# Shaping an antibody interface against a plasmid stabilization protein

The target is a plasmid stabilization protein from Bacteroidota, or possibly one domain of it. The site spans a lysine-rich strand near its N-terminus, a helical surface mixing hydrophobic and charged side chains, and a neighboring loop and strand.

Target sequence: MIVKTKKSFNKDIDKISDSKLAQRIKETIEFIEKANTINQVHNLKKMKGDINAYRIRIGNYRLCFFFKNDIVELTIFAHRKDIYKYFP

The binder is an antibody Fv, with residues numbered sequentially along each chain.

Starting VH and VL: VH: EVQLVESGGGLVQPGGSLRLSCAASGFTSSGYEMNWVRQAPGKGLEWVSWIRIFLGTTYYADSVKGRFTISRDNAKNSLSLQMNSLRDEDTAVYYCARDEFLSDYDDDTVWGQGTTVTVSS VL: DIQMTQSPSSVSASVGDRVTITCRASQGIYDYLAWYQQKPGKAPKFLIYAASNLGSGVPSRFSGSGSGTDFTLTISSLQPEDFATYYCLQQRTYLGTFGGGTKVEIK

Predicted starting complex, target first:
Amino acid sequence: MIVKTKKSFNKDIDKISDSKLAQRIKETIEFIEKANTINQVHNLKKMKGDINAYRIRIGNYRLCFFFKNDIVELTIFAHRKDIYKYFP
Amino acid sequence: EVQLVESGGGLVQPGGSLRLSCAASGFTSSGYEMNWVRQAPGKGLEWVSWIRIFLGTTYYADSVKGRFTISRDNAKNSLSLQMNSLRDEDTAVYYCARDEFLSDYDDDTVWGQGTTVTVSS
Amino acid sequence: DIQMTQSPSSVSASVGDRVTITCRASQGIYDYLAWYQQKPGKAPKFLIYAASNLGSGVPSRFSGSGSGTDFTLTISSLQPEDFATYYCLQQRTYLGTFGGGTKVEIK
């Protein structure tokens, strides 16, 4: 699948200093890129409040995105306690 | 002031090599998608190559794949394009661009003035 | 590869005219289309993203429309600074494809 990134996501990733967490995020994104359908993505949950909103669990963090027009739009990377402030 | 300045263009024979450089100032280039776009004399634009934020994945037009290599030098805040096995059809003005086409919203574009590559025997 | 067919290749117009430029994709690209303006000897300038959204600082006389395969750039009242070449760019794939360009020139 094609993966796009919003500026909000780029800012979130820029703050990551933990190299193990950064590697886990990278591997997750690469898996999404290789996947043919959204249903192949592991640890995926659909978010309430928007038909296109999804999240992926990475430890205590969430990779939040919209899936629309066959494109994954990475929007937020945040701690699970913070995602509902900003996403969807 | 945010600026991109290309260099390294020139005259080269077919089969030769050139390395283009793009110096960024006023911003940190590693935080942005960075691009090479070319325009042959009297022709339209062609997206040649770009490099992704974070992942570092590189993308190439089919016309240059296997011959051109895009890279970053974060210590120099610069972008490079290594061009090998040059052909007559590679003759163009080469632009370096901060232009985030995978982002939904790109208010923040910066283009250089270009450097000219001429491939001629 | 997604090919972009842009028409017309050139248009002659006067200041104040309404100018319409079209772009057709070889396959569906949803709204993943951008428009650029280029003046002679200058780098391209970004105008429109996602088919219809104006870039920051772009005059409101520019508008974009369309989705799927058929797209339109409209200049509602042409100004002297609008004489340029206009390009569409598809952004549905990891490497974008430009249209052939439309030169807008003085009648």

Every structure and every effect on binding described here is computed, not measured. Each round makes substitutions in the template, meaning the best design so far, and is judged against it.

## The edges of the site

Round 1 puts tryptophan in place of VH Tyr59 and threonine in place of VL Arg92, and predicted binding is weaker. VL Arg92 rests against target Ile71, whereas threonine only grazes that residue and target Ile2. Either ring at VH 59 just brushes target Glu33. Losing arginine's long carbon stem may be the cost, but the two substitutions cannot be separated.

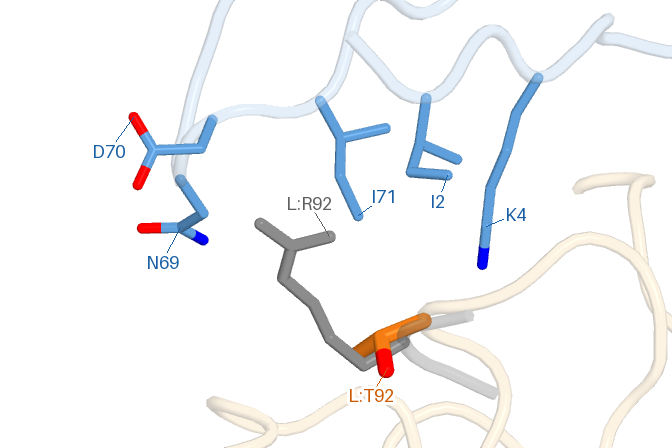
Threonine in place of VL Arg92 near target Ile2 and Ile71, with the old side chain gray, the new one orange and target residues blue. These views use one predicted model apiece and draw its polar contacts as dashes; some don't hold up in repeat predictions, and the text doesn't count them.

In round 2, arginine in place of VH Ser30 leaves predicted binding about the same. The serine has no lasting contact, while arginine forms a salt bridge with target Asp14. Pairing charges means partly stripping them of water, which may cancel the benefit. The template keeps its serine.

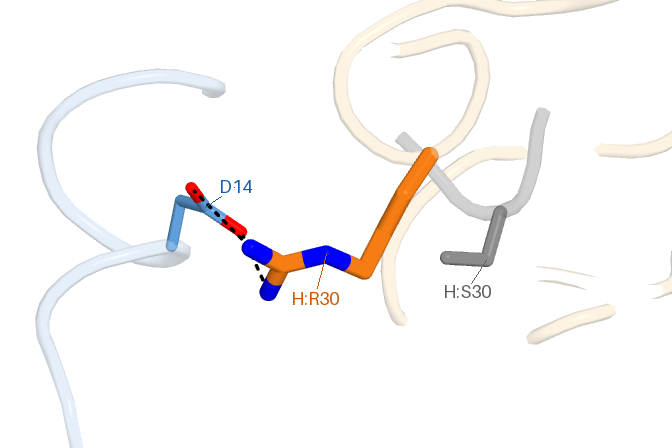
Arginine in place of VH Ser30, with target Asp14.

Round 3 combines leucine in place of VH Glu33 with glutamine in place of VL Arg92, with little change in predicted binding. Leucine gives up a faint contact with target Thr5, and glutamine only skims target Ile2, Asn69, Asp70 and Ile71. Elsewhere, VH Leu102 leaves target Lys4, while VH Ser29 and Ser30 gain hydrogen bonds to target Asp14. Gains and losses may balance, and neither substitution is kept.

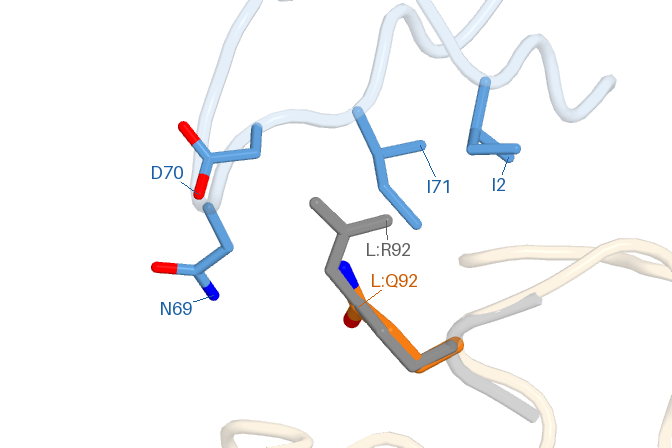
Glutamine in place of VL Arg92, beside target Ile2, Asn69, Asp70 and Ile71.

## Around target Val3 and Asn69

With asparagine in place of VH Arg52 in round 4, predicted binding is much weaker. In the template, this arginine donates a hydrogen bond to the backbone of target Val3 and forms a salt bridge with target Glu33, linking strand and helix. The variant has no reliably modelled position on the target. Asparagine carries no charge and is probably too short to span that gap.

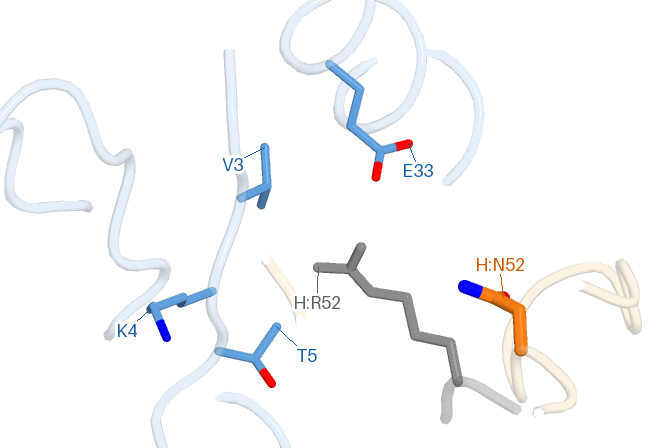
Asparagine in place of VH Arg52, overlaid on the earlier design's pose, with target Val3 and Glu33.

Round 5 tries glutamate in place of VL Tyr30 and tryptophan in place of VL Tyr94, giving far weaker predicted binding. VL Tyr30 normally lies against target Asn69 and hydrogen-bonds to Asp70. VL Tyr94 covers target Ile2 and hydrogen-bonds to the target's Val3 backbone and Glu33. The variant's contacts are too uncertain to read, but glutamate could repel target Asp70, and tryptophan is bulkier than tyrosine and lacks its hydroxyl.

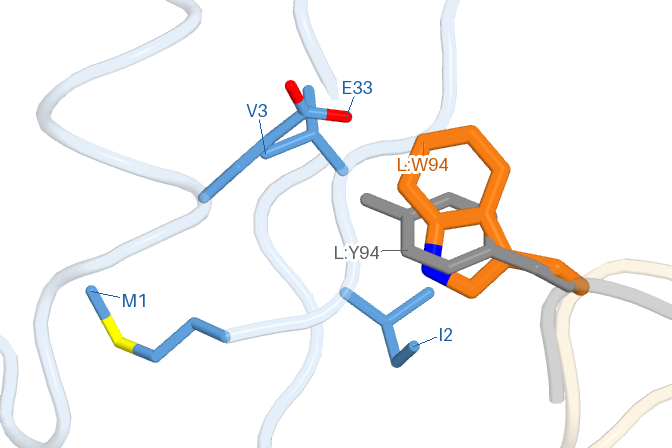
Tryptophan in place of VL Tyr94, overlaid on the earlier design's pose, with target Ile2, Val3 and Glu33.

Round 6 has isoleucine in place of VL Tyr94. Predicted binding is again much weaker, and no dependable arrangement emerges. This time the loss belongs to one position. Isoleucine is hydrophobic but has neither a flat ring nor a polar tip, suggesting that greasy contact with target Ile2 is not enough.

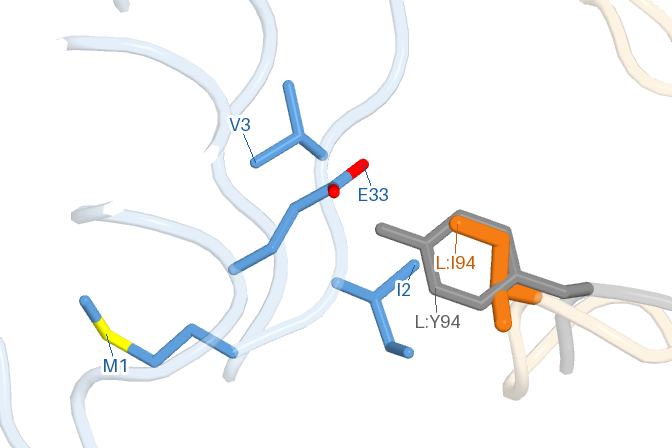
Isoleucine in place of VL Tyr94, with target Met1, Ile2, Val3 and Glu33.

Asparagine in place of VH Tyr59 and serine in place of VL Tyr30 make predicted binding far weaker in round 7. The complex cannot be modelled with confidence. Of the original rings, VL Tyr30 engages target Asn69 and Asp70, while VH Tyr59 hardly reaches target Glu33. That makes the VL substitution the likelier cause, though it is unproven. The starting design remains the template.

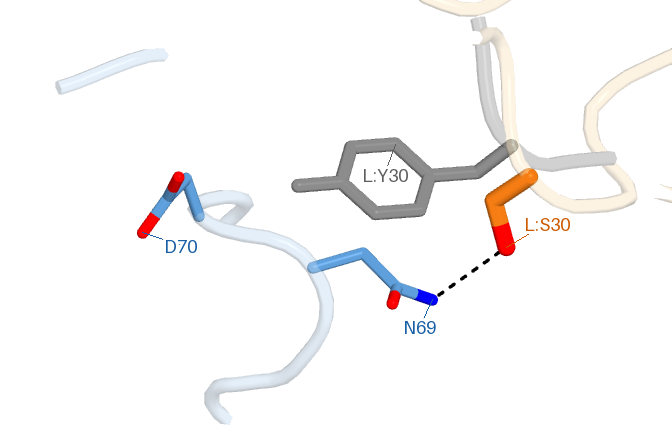
Serine in place of VL Tyr30, next to target Asn69 and Asp70.

## The surface around target Lys4

Round 8 brings glycine in place of VH Ser29 and phenylalanine in place of VH Leu102, and predicted binding is stronger. Leucine leans on target Lys4. Phenylalanine keeps that contact, reaches target Ile2 and adds a backbone hydrogen bond to Lys4. A broad ring plausibly suits the carbon chain of a lysine. Glycine lightly touches target Asp14, where serine had no steady partner, and may also contribute. Both substitutions enter the template.

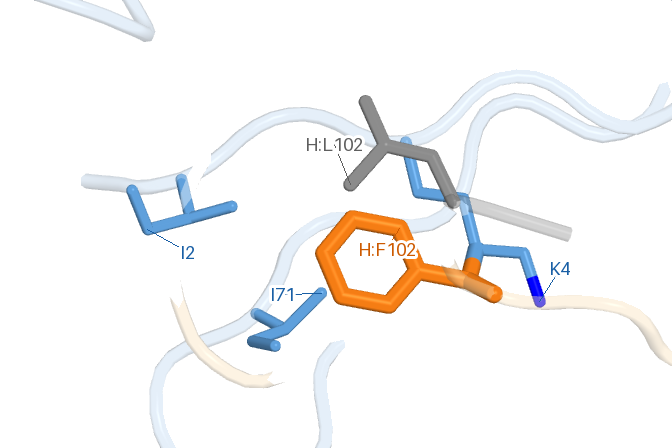
Phenylalanine in place of VH Leu102, with the old binder laid onto the new pose near target Ile2, Lys4 and Ile71.

In round 9, leucine in place of VH Phe102 and histidine in place of VL Tyr94 yield weaker predicted binding, and both are dropped. Leucine loses the ring's hold on target Ile2 and Lys4. Histidine still meets target Ile2 and bonds to the Val3 backbone, but touches target Glu33 without a hydrogen bond. It seems to mimic tyrosine in part, and either substitution could account for the decline.

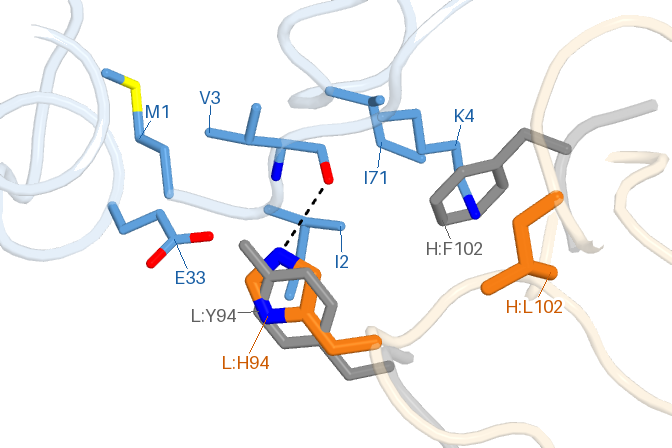
Histidine in place of VL Tyr94 and leucine in place of VH Phe102, with target Ile2, Val3, Lys4 and Glu33.

## CDR-H2 and the helical face

Round 10 sets arginine in place of VH Tyr59, and predicted binding holds roughly level. Tyrosine's slight contact with target Glu33 disappears, and no salt bridge replaces it. VH Tyr32, Glu100 and Phe101 settle against target Asn10, Lys7 and Lys4 respectively, while VH Phe102 leaves target Ile2. The position looks peripheral, and the template stays as it is.

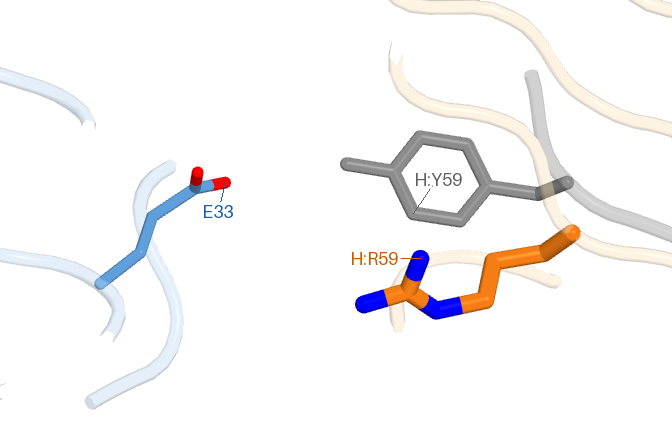
Arginine in place of VH Tyr59, with target Glu33.

Valine in place of VH Leu55 gives stronger predicted binding in round 11. Leucine sits against target Lys26 and Ile29, and valine contacts target Glu30 as well. VH Ser30 gains a hydrogen bond to target Asp14, and VH Tyr32 meets target Asn10 and Asp14. In exchange, VH Phe102 loses target Ile2 and VL Tyr94 loses its bond to target Glu33. The smaller side chain may let VH seat more snugly on the helices. Valine is carried forward.

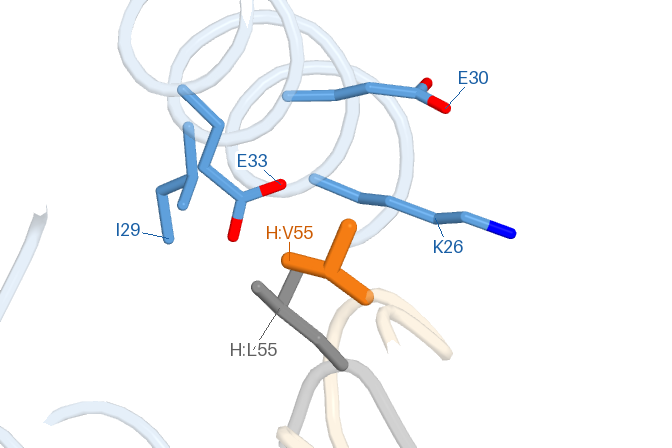
Valine in place of VH Leu55, against target Lys26, Ile29, Glu30 and Glu33.

## The strands and the adjoining loop

Round 12 places glutamate in place of VL Arg92, making predicted binding much weaker. In this template the arginine lies along target Ile71 and hydrogen-bonds to the backbone of target Asn69. The variant offers no trustworthy structure, but glutamate cannot donate that bond and may be repelled by target Asp70. Since neutral glutamine is tolerated in the round 3 pair, negative charge is a reasonable suspect.

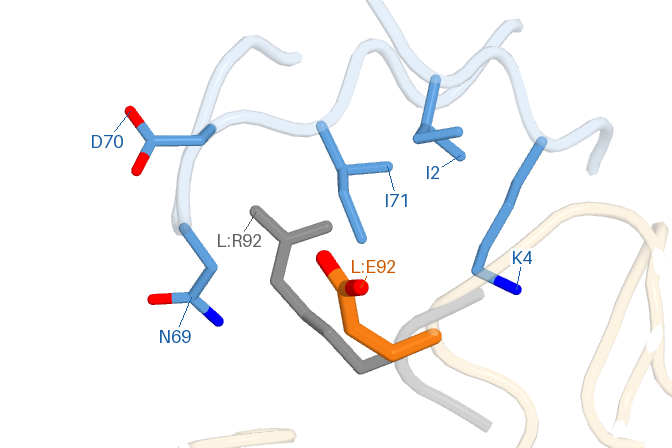
Glutamate in place of VL Arg92, near target Asn69, Asp70 and Ile71.

When round 13 tests leucine in place of VH Phe102 on its own, predicted binding is far weaker. Leucine still touches target Lys4 and even adds Ile71, while VH Tyr32 slips off target Asp14. These contacts do not explain so large a drop. The comparison does isolate a preference for phenylalanine in this template.

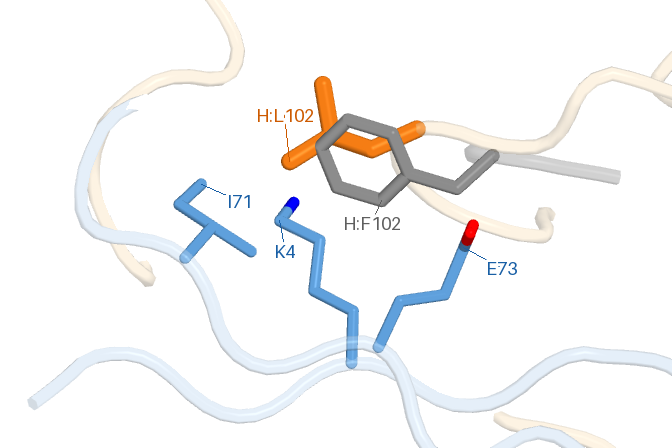
Leucine in place of VH Phe102, with target Lys4, Ile71 and Glu73.

Round 14 pairs isoleucine in place of VH Arg52 with threonine in place of VL Tyr30. The result is much weaker predicted binding, with no credible docking. Isoleucine cannot reproduce arginine's polar links to target Val3 and Glu33, and threonine offers target Asn69 less surface than a ring does. Round 4 suggests that losing the arginine could suffice. The template is still the one from round 11.

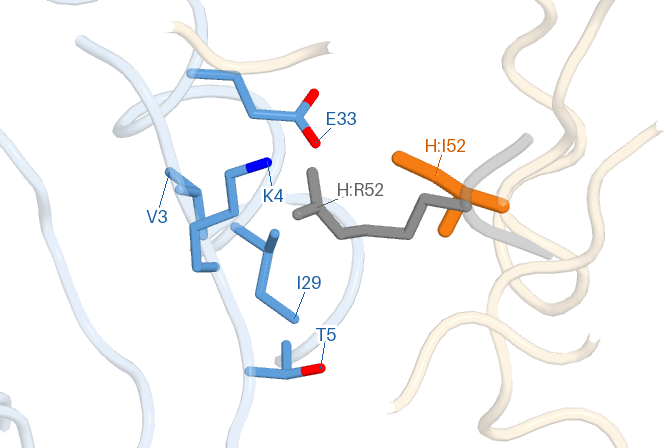
Isoleucine in place of VH Arg52, overlaid on the earlier design's pose, with target Val3, Ile29 and Glu33.

## Around target Asp14 and Lys6

In round 15, arginine in place of VH Ser30 and asparagine in place of VH Asp104 make predicted binding stronger, and both are kept. The serine hydrogen-bonds to target Asp14. Arginine holds that residue through its own backbone and reaches on to bond with the backbone of target Ile13 and Ile16, where a helix ends and carbonyls tend to be exposed. At VH 104, a salt bridge with target Lys6 becomes simple packing. VH Glu100 also meets target Lys7, and VH Arg98 no longer sits close to that like charge. Arginine at VH 30 makes little difference in round 2, so the gain may come from asparagine, the changed template or the combination.

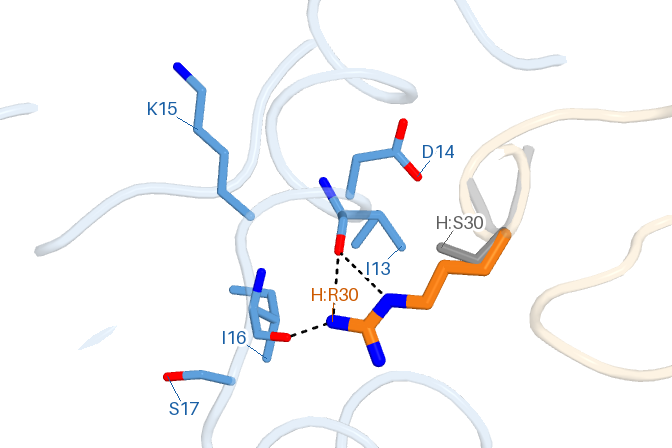
Arginine in place of VH Ser30, with target Ile13, Asp14 and Ile16.

## The whole interface

The round 15 design is the best overall, with a confidently modelled interface and far stronger predicted binding than the start. It carries VH Gly29, Arg30, Val55, Phe102 and Asn104, and VL is unchanged.

Final VH and VL: VH: EVQLVESGGGLVQPGGSLRLSCAASGFTGRGYEMNWVRQAPGKGLEWVSWIRIFVGTTYYADSVKGRFTISRDNAKNSLSLQMNSLRDEDTAVYYCARDEFFSNYDDDTVWGQGTTVTVSS VL: DIQMTQSPSSVSASVGDRVTITCRASQGIYDYLAWYQQKPGKAPKFLIYAASNLGSGVPSRFSGSGSGTDFTLTISSLQPEDFATYYCLQQRTYLGTFGGGTKVEIK

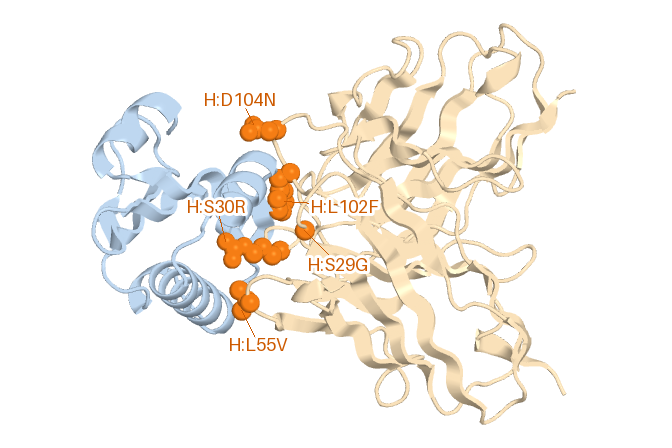
The final complex, with the target pale blue, the binder pale orange and side chains that differ from the start as orange spheres.

The predictions favor a binder that grips the target's N-terminal strand with both hydrogen bonds and rings. That means arginine at VH 52 to link target Val3 and Glu33, tyrosine at VL 94 against target Ile2 and the nearby backbone, and phenylalanine at VH 102 over target Lys4. On the helices they favor compact valine at VH 55, beside the untested hydrophobic contact of VH Phe54. VH Arg30 and Asn104 are supported only as a pair.

Near target Asn69, the models favor a long hydrogen-bond donor at VL 92 and probably tyrosine at VL 30, though that ring is never changed alone. They argue against an acid at VL 92, shorter uncharged residues at VH 52, and aliphatic replacements for the rings at VL 94 and VH 102.